# Substitutions in a minibinder against a bacterial protein

The target is a bacterial protein, or one domain of it, annotated as RNA signal recognition particle.

Target sequence: MSYVNGFVAAVPSANREKFKEHADIAAAIFKENGALSVVECWGNDVPDGKVTSFPMAVKLKADETVVLGWLIWPDKATSDAAMEKMMADPRMQPDVNPMPFDGQRMIFGGFDIIVKA

Starting binder sequence: SKVLEARKTMNSATQMQYFFEFQYIQYLFVEYSKEVKAGTIKSAYDNLKELKALAKAFVEDVKPYPAAKVFKEVLDEQLDEYAKLIKKYAALN

Folding the sequences together gives this model.
Amino acid sequence: MSYVNGFVAAVPSANREKFKEHADIAAAIFKENGALSVVECWGNDVPDGKVTSFPMAVKLKADETVVLGWLIWPDKATSDAAMEKMMADPRMQPDVNPMPFDGQRMIFGGFDIIVKA
Amino acid sequence: SKVLEARKTMNSATQMQYFFEFQYIQYLFVEYSKEVKAGTIKSAYDNLKELKALAKAFVEDVKPYPAAKVFKEVLDEQLDEYAKLIKKYAALN
Repeated sequence: MSYVNGFVAAVPSANREKFKEHADIAAAIFKENGALSVVECWGNDVPDGKVTSFPMAVKLKADETVVLGWLIWPDKATSDAAMEKMMADPRMQPDVNPMPFDGQRMIFGGFDIIVKA
Repeated sequence: SKVLEARKTMNSATQMQYFFEFQYIQYLFVEYSKEVKAGTIKSAYDNLKELKALAKAFVEDVKPYPAAKVFKEVLDEQLDEYAKLIKKYAALN
């Protein structure tokens, strides 16, 4: 059954296009290495929250936008192998692929699909 | 590289979480070095202070893993190189 990596990032709102350029490179690598789907979404209607929220989870600043993304894989093993390949890919080198967002506030995880409609 | 090999001591989810943290620091080293070489010295020392804080925070985050030593050595070397770069280009201005 399919496997998912999910992530949330805080991206300077002015850097939407620069973030898309960064994300397009990463997406190409994931697709080449077996991802069934790569989706990255720019926050549109994201509540600030009181107890918790997407903004609170990434310590969003006033001039930032939340990005939600996910990768769908055939299985965890494919995801694991692809992550190793991505980290070593020359296209992900910092002088080749600018990173116009604070990577220290990015959160990332792996998930089993338990409901699919 | 030494960093890539050190990461293999972590599980996959942990590797990815810290990959983006480390890569951000690497990106800033690249960009701030370009700025110094282009003659933008005003912010260079503030940028060094920021890089030191980011490196320290990252090393604390990965401290439970054997890889932490390699990350620290790489980051310490990069900090030293950047500090030397600032001094070099500040003397030209």

All structures and outcomes here are computed predictions, and no binding has been measured.

1. What does Q15E/M16Y/F19W/Y24R do to the starting design? Predicted affinity decreases sharply, and the starting design remains the incumbent. Beforehand, binder Gln15, Met16 and Phe19 gather around target Met87, with Met16 also reaching target Met83, Met86 and Phe108, while binder Tyr24 lies against target Met99 and Phe101 through Gly103. The variant cannot be placed reliably, perhaps because larger rings and new charges suit this largely nonpolar surface poorly.

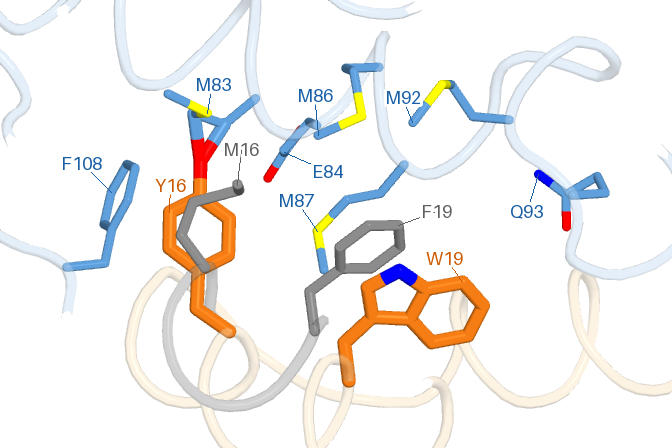
M16Y and F19W, with old side chains in gray, new ones in orange, and target residues including Met83, Met86, Met87 and Phe108 in blue. These views use one predicted model apiece and draw its polar contacts as dashes; the text follows the consensus of the predictions, so the two can differ.

2. How does F19I/E21K compare with the incumbent? It is predicted to weaken binding and is dropped. Binder Phe19 covers target Met86 and Met87, whereas the smaller, branched Ile19 reaches only Met87. Binder Gln23 also loses its hydrogen bond to the backbone of target Met92. Since binder Lys21 meets target Gln104 as Glu21 does, the missing ring is the likelier cause.

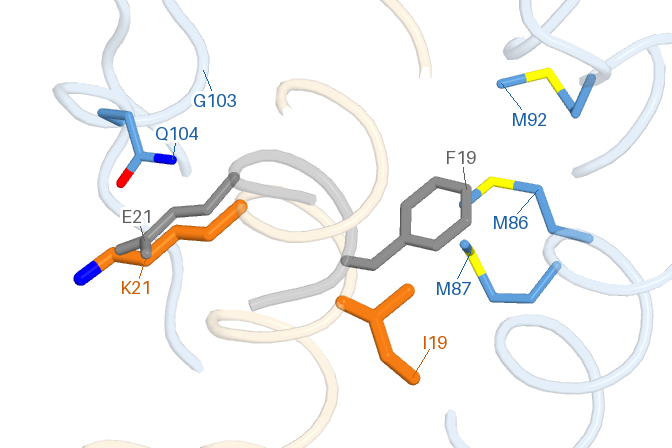
F19I and E21K beside target Met86, Met87, Met92, Gly103 and Gln104.

3. What follows from K8R/L54I? Predicted affinity is essentially unchanged, so the incumbent stays. Binder Arg8 preserves the positive charge of Lys8 and its salt bridge to target Glu84. On the binder's third helix, Ile54 only grazes target Gln104, which Leu54 rests against, while binder Tyr24 picks up a contact there.

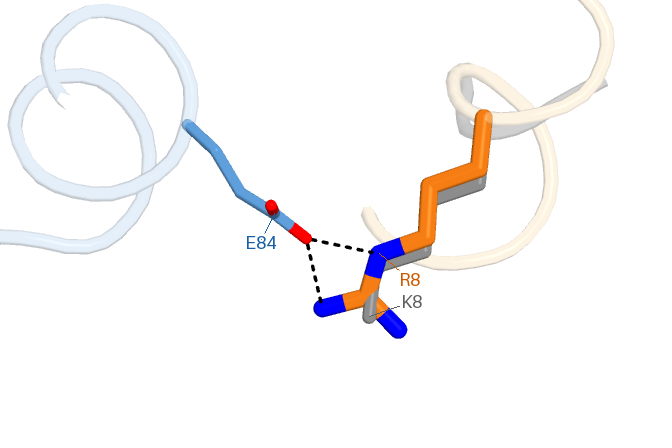
K8R beside target Glu84.

4. How does the design respond to S12D/F19S/Y24V? The modelled interface deteriorates severely, leaving no dependable bound arrangement, and the set is discarded. Binder Ser12 hydrogen-bonds to target Asp80, so an aspartate there would plausibly be repelled. The other substitutions remove the rings that cover target Met86, Met87 and the loop around Phe101. Any of the three could contribute.

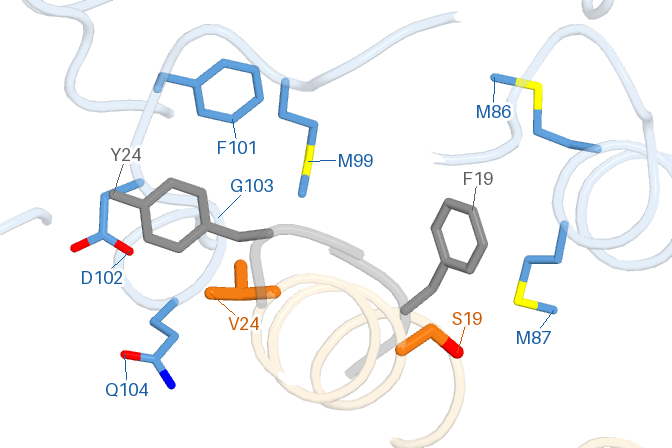
Y24V and F19S with target Met86, Met87, Met99 and Phe101 through Gln104.

5. What is the effect of Q17V/E21G? The predicted effect is positive, and this variant becomes the incumbent. Binder Val17, like Gln17, only skims the target, and Gly21 gives up the close contact of Glu21 with target Gln104. The gains appear elsewhere: binder Arg7, Phe20 and Gln23 now meet target Met87, Met86 and Met99, respectively. Smaller side chains may let the binder's second helix settle against these methionines.

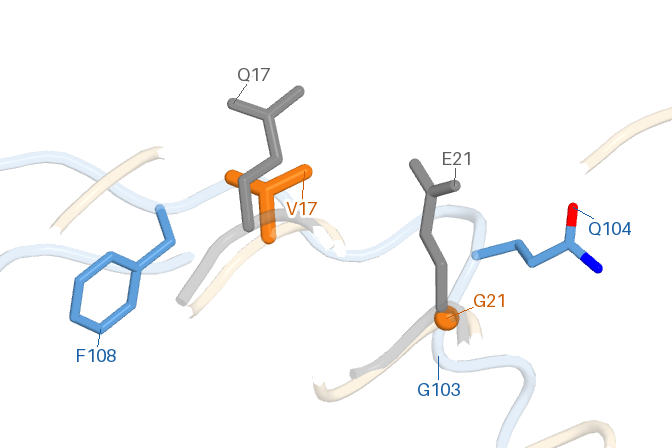
E21G and Q17V near target Gly103, Gln104 and Phe108.

6. Where does A13F/V17Y/Q26W/F58L take the design? It is expected to reduce affinity greatly and is not kept. In the incumbent, Ala13 and Val17 sit at the edge of target Phe108, while binder Gln26 touches target Pro94 and binder Phe58 touches target Gln104. The new aromatic side chains may be too bulky to fit, though there is no trustworthy model of this complex to confirm it.

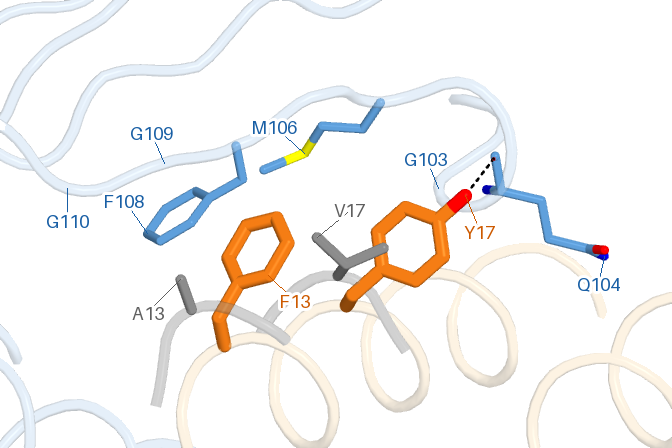
A13F and V17Y with target Gly103, Gln104, Met106 and Phe108 through Gly110.

7. What happens with L4H/S12M/Y27T? Predicted affinity increases, and all three substitutions are carried forward. Binder Met12 trades the serine's hydrogen bond to target Asp80 for packing across Asp80, Met83 and Met87, which suits a flexible, nonpolar chain. Binder Thr27 keeps the tyrosine's contacts with target Pro98 and Met99 and adds a hydrogen bond to the Met99 backbone. Either could explain the gain. Binder His4 has no lasting contact, where Leu4 just brushes target Ala88.

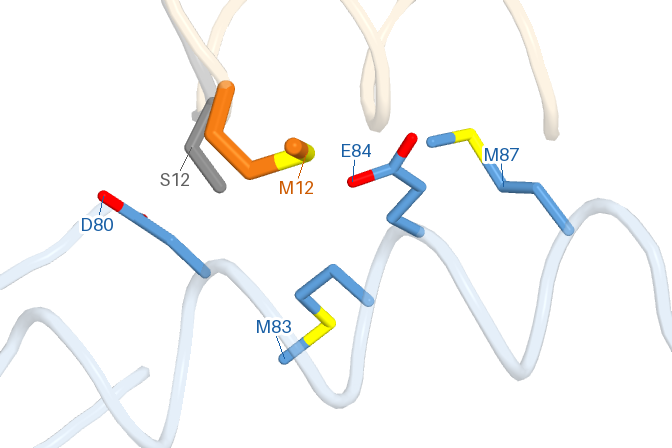
S12M beside target Asp80, Met83, Glu84 and Met87.

8. How does A13K/Q15Y/F20L/A57N fare? The predicted effect is strongly negative, and the incumbent stands. Binder Ala13 simply rests on target Phe108. Lys13 adds contact with target Tyr3, a hydrogen bond to Ser79 and a salt bridge to Asp80, but approaches the like charge of target Lys76. Binder Tyr15 still meets target Met87, binder Leu20 exchanges target Met99 for Gly103, and binder Asn57 stays peripheral. Binder Phe19 also loses target Met86, so repulsion or disturbed packing may outweigh the new polar bonds.

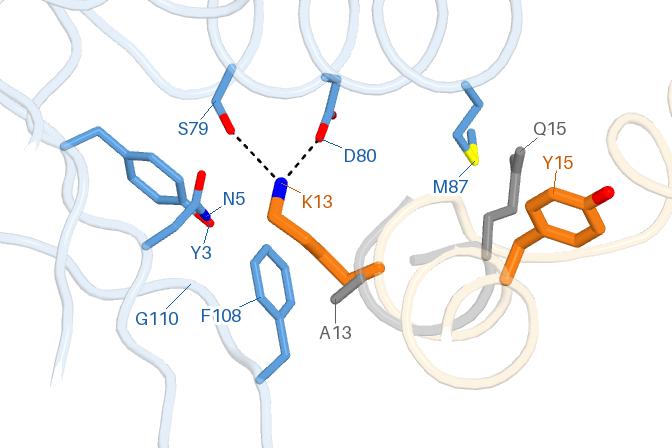
A13K and Q15Y among target residues including Tyr3, Ser79, Asp80, Met87 and Phe108.

9. What does Y24N/I25Q do? The modelled interface deteriorates, so neither substitution is retained. Binder Tyr24 lies against target Phe101 and Asp102. Asn24 keeps the Asp102 contact but hydrogen-bonds to the Phe101 backbone, which seems a poor exchange for a broad ring. Binder position 25 remains marginal to target Gln104, and binder Met12 slips off target Met87.

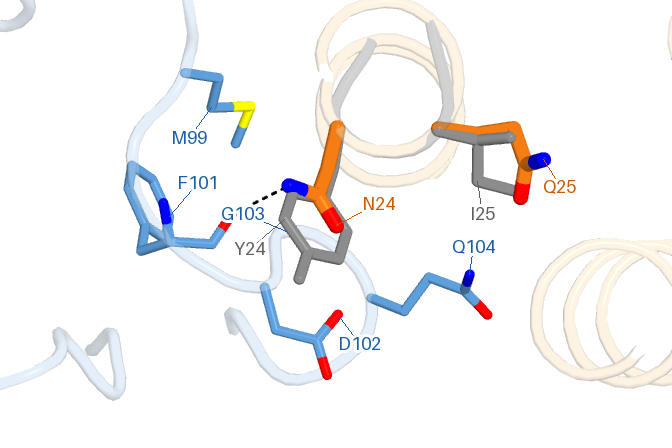
Y24N and I25Q near target Met99 and Phe101 through Gln104.

10. Does K8Y/M12N alter predicted affinity? Predicted affinity decreases, and the pair is set aside. Binder Asn12 hydrogen-bonds to target Asp80 but lacks the methionine's reach to target Met83 and Met87. Binder Tyr8 finds no stable partner, whereas Lys8 is loosely near target Glu84. Lost nonpolar contact and lost charge could both matter.

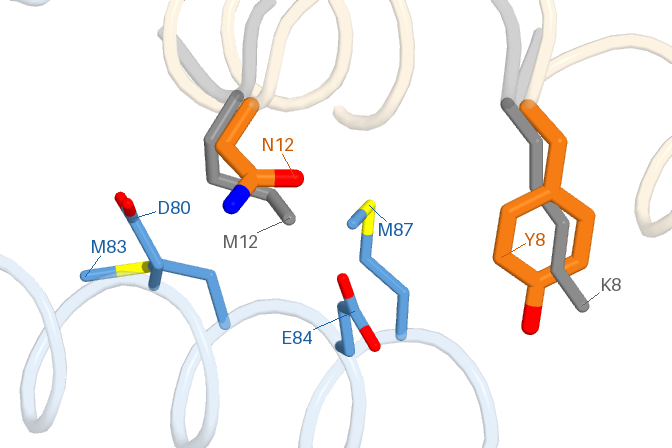
M12N and K8Y with target Asp80, Met83, Glu84 and Met87.

11. What comes of R7L/M12K/F20M/A57S? The predicted effect is roughly neutral, leaving the incumbent in place. Binder Leu7 largely gives up the arginine's contact with target Met87, and binder Lys12 retains only target Asp80. Meanwhile, binder Met20 keeps target Met99 and Met106 and adds Phe101 and Gly103, which may offset those losses. Binder Ser57, like Ala57, hardly reaches target Gln104.

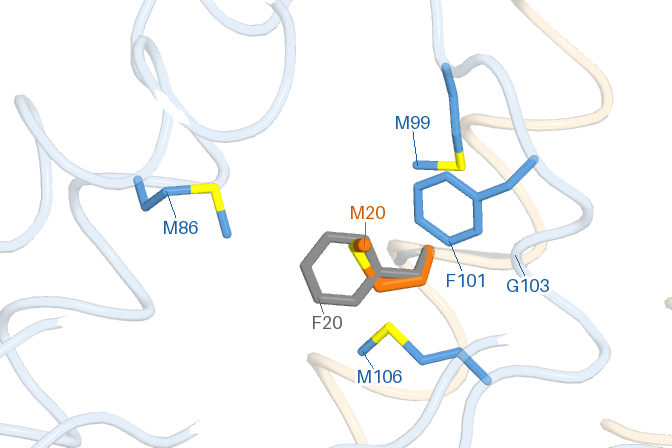
F20M among target Met86, Met99, Phe101, Gly103 and Met106.

12. How does F20Q/Q26M affect the interface? The modelled interface is about as good as before, and the incumbent is kept. Binder Gln20 holds target Met106 and touches Gly103 in place of Met99. Binder Met26 leans on target Pro94 as Gln26 does, and binder Met12 shifts from target Met87 to Glu84. This suggests that binder position 20 does not require a ring.

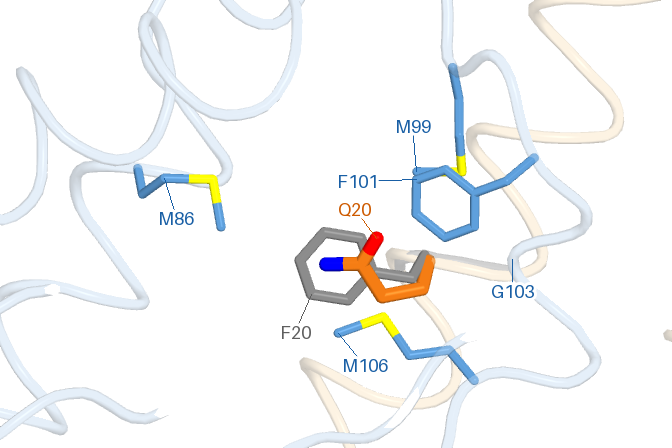
F20Q with target Met86, Met99, Phe101, Gly103 and Met106.

13. What is expected of K8T/M12R/Q15N/F20H? This set is predicted to weaken binding considerably and goes no further. Binder Arg12 forms a salt bridge with target Glu84 but abandons Met83 and Met87, and binder Thr8 is only faintly in contact. Binder Asn15 still meets target Met87, while binder His20 keeps the phenylalanine's partners and adds target Gly103. The contacts do not explain so large a drop, since round 11 tolerates losing the same methionine contacts.

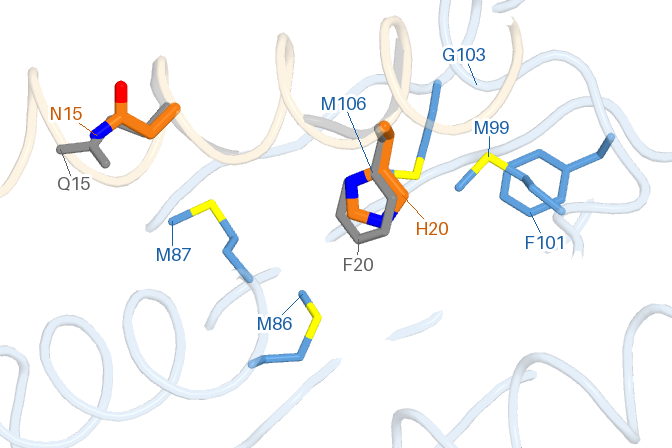
F20H and Q15N near target residues including Met87, Met99, Gly103 and Met106.

14. Where does R7L/M12K/F20M/T40N stand against the incumbent? Predicted affinity holds about level, and the set is not adopted. As in round 11, binder Met20 gains target Phe101 and Gly103 while binder Leu7, Lys12 and Met16 loosen or lose their hold on target Met87. Binder position 40 lies in a loop and has no persistent target contact as either threonine or asparagine.

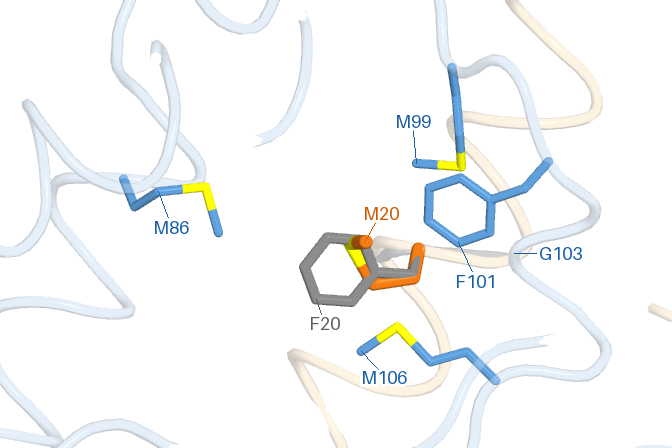
F20M beside target Met86, Met99, Phe101, Gly103 and Met106.

15. What results from F19E/V30Y/E31L? It is expected to reduce affinity, so the incumbent remains. Binder Glu19 touches target Met87 but loses Met86, as Ile19 does in round 2, and brings a charge to a nonpolar patch. Binder Tyr30 adds target Pro94 to the valine's contact with Asp95, but binder Gln26 loses that proline. Binder position 31 contributes little contact either way, leaving F19E the main suspect.

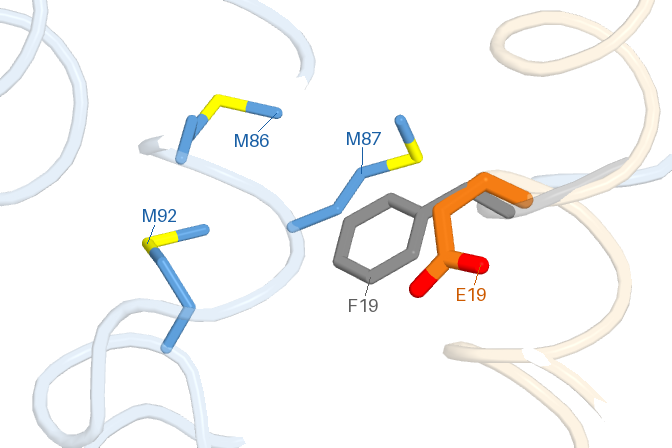
F19E beside target Met86, Met87 and Met92.

16. How does H4L/R7L/F20S/A57S turn out? The modelled interface improves, and the variant becomes the incumbent. Unlike His4, the restored binder Leu4 nestles against target Met87 and Ala88, although binder Leu7 mostly releases that methionine. Binder Ser20 gives up target Met99, keeps Met106 and hydrogen-bonds to the Gly103 backbone. Binder Ser57 now hydrogen-bonds to target Gln104 through both backbone and side chain, as binder Leu54 and Phe58 let go of it. Ser57 makes no such bonds in round 11, so they may depend on the accompanying substitutions, perhaps the small residue at position 20.

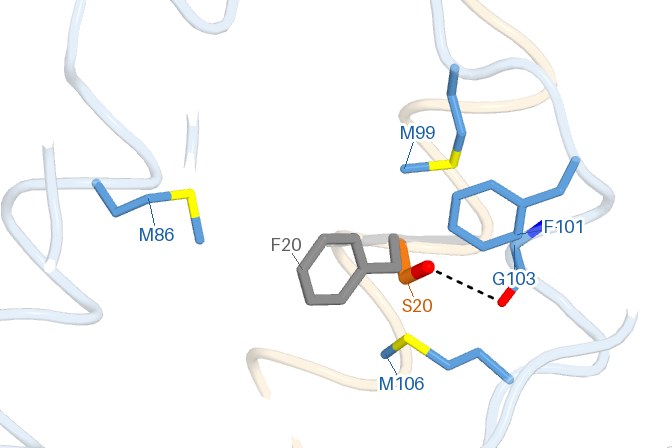
F20S among target Met86, Met99, Phe101, Gly103 and Met106.

The best design overall is the round 16 variant, which is predicted to bind far more strongly than the start. It combines rounds 5, 7 and 16, for a net change of R7L/S12M/Q17V/F20S/E21G/Y27T/A57S.

Its sequence: SKVLEALKTMNMATQMVYFSGFQYIQTLFVEYSKEVKAGTIKSAYDNLKELKALAKSFVEDVKPYPAAKVFKEVLDEQLDEYAKLIKKYAALN

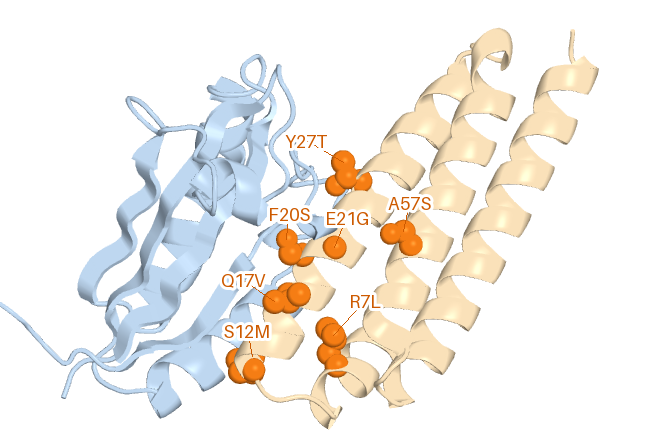
The whole final complex, with the target in pale blue, the binder in pale orange and side chains that differ from the start as orange spheres.

The predictions favor a binder that covers the target's Met83, Met86 and Met87 with nonpolar side chains: leucine at binder position 4, methionines at 12 and 16, and phenylalanine at 19, with Gln15 alongside. A positive residue at binder position 8 can pair with target Glu84. Farther along, they favor binder Tyr24 against target Phe101 and Asp102, with binder Gln26 and Val30 on target Pro94. Neutral polar side chains suit the exposed backbone there: binder Ser20, Gln23 and Thr27 bond to target Gly103, Met92 and Met99, respectively, while binder Ser57 engages target Gln104. Small residues appear to fit best at binder positions 13, 17 and 21.

The predictions disfavor replacing binder Phe19, Tyr24 or Gln15, putting bulk at position 13, and combining new charges with disturbed packing near the target's methionines, even when a salt bridge forms. Every round changes several residues at once, so each of these preferences is an inference from combinations.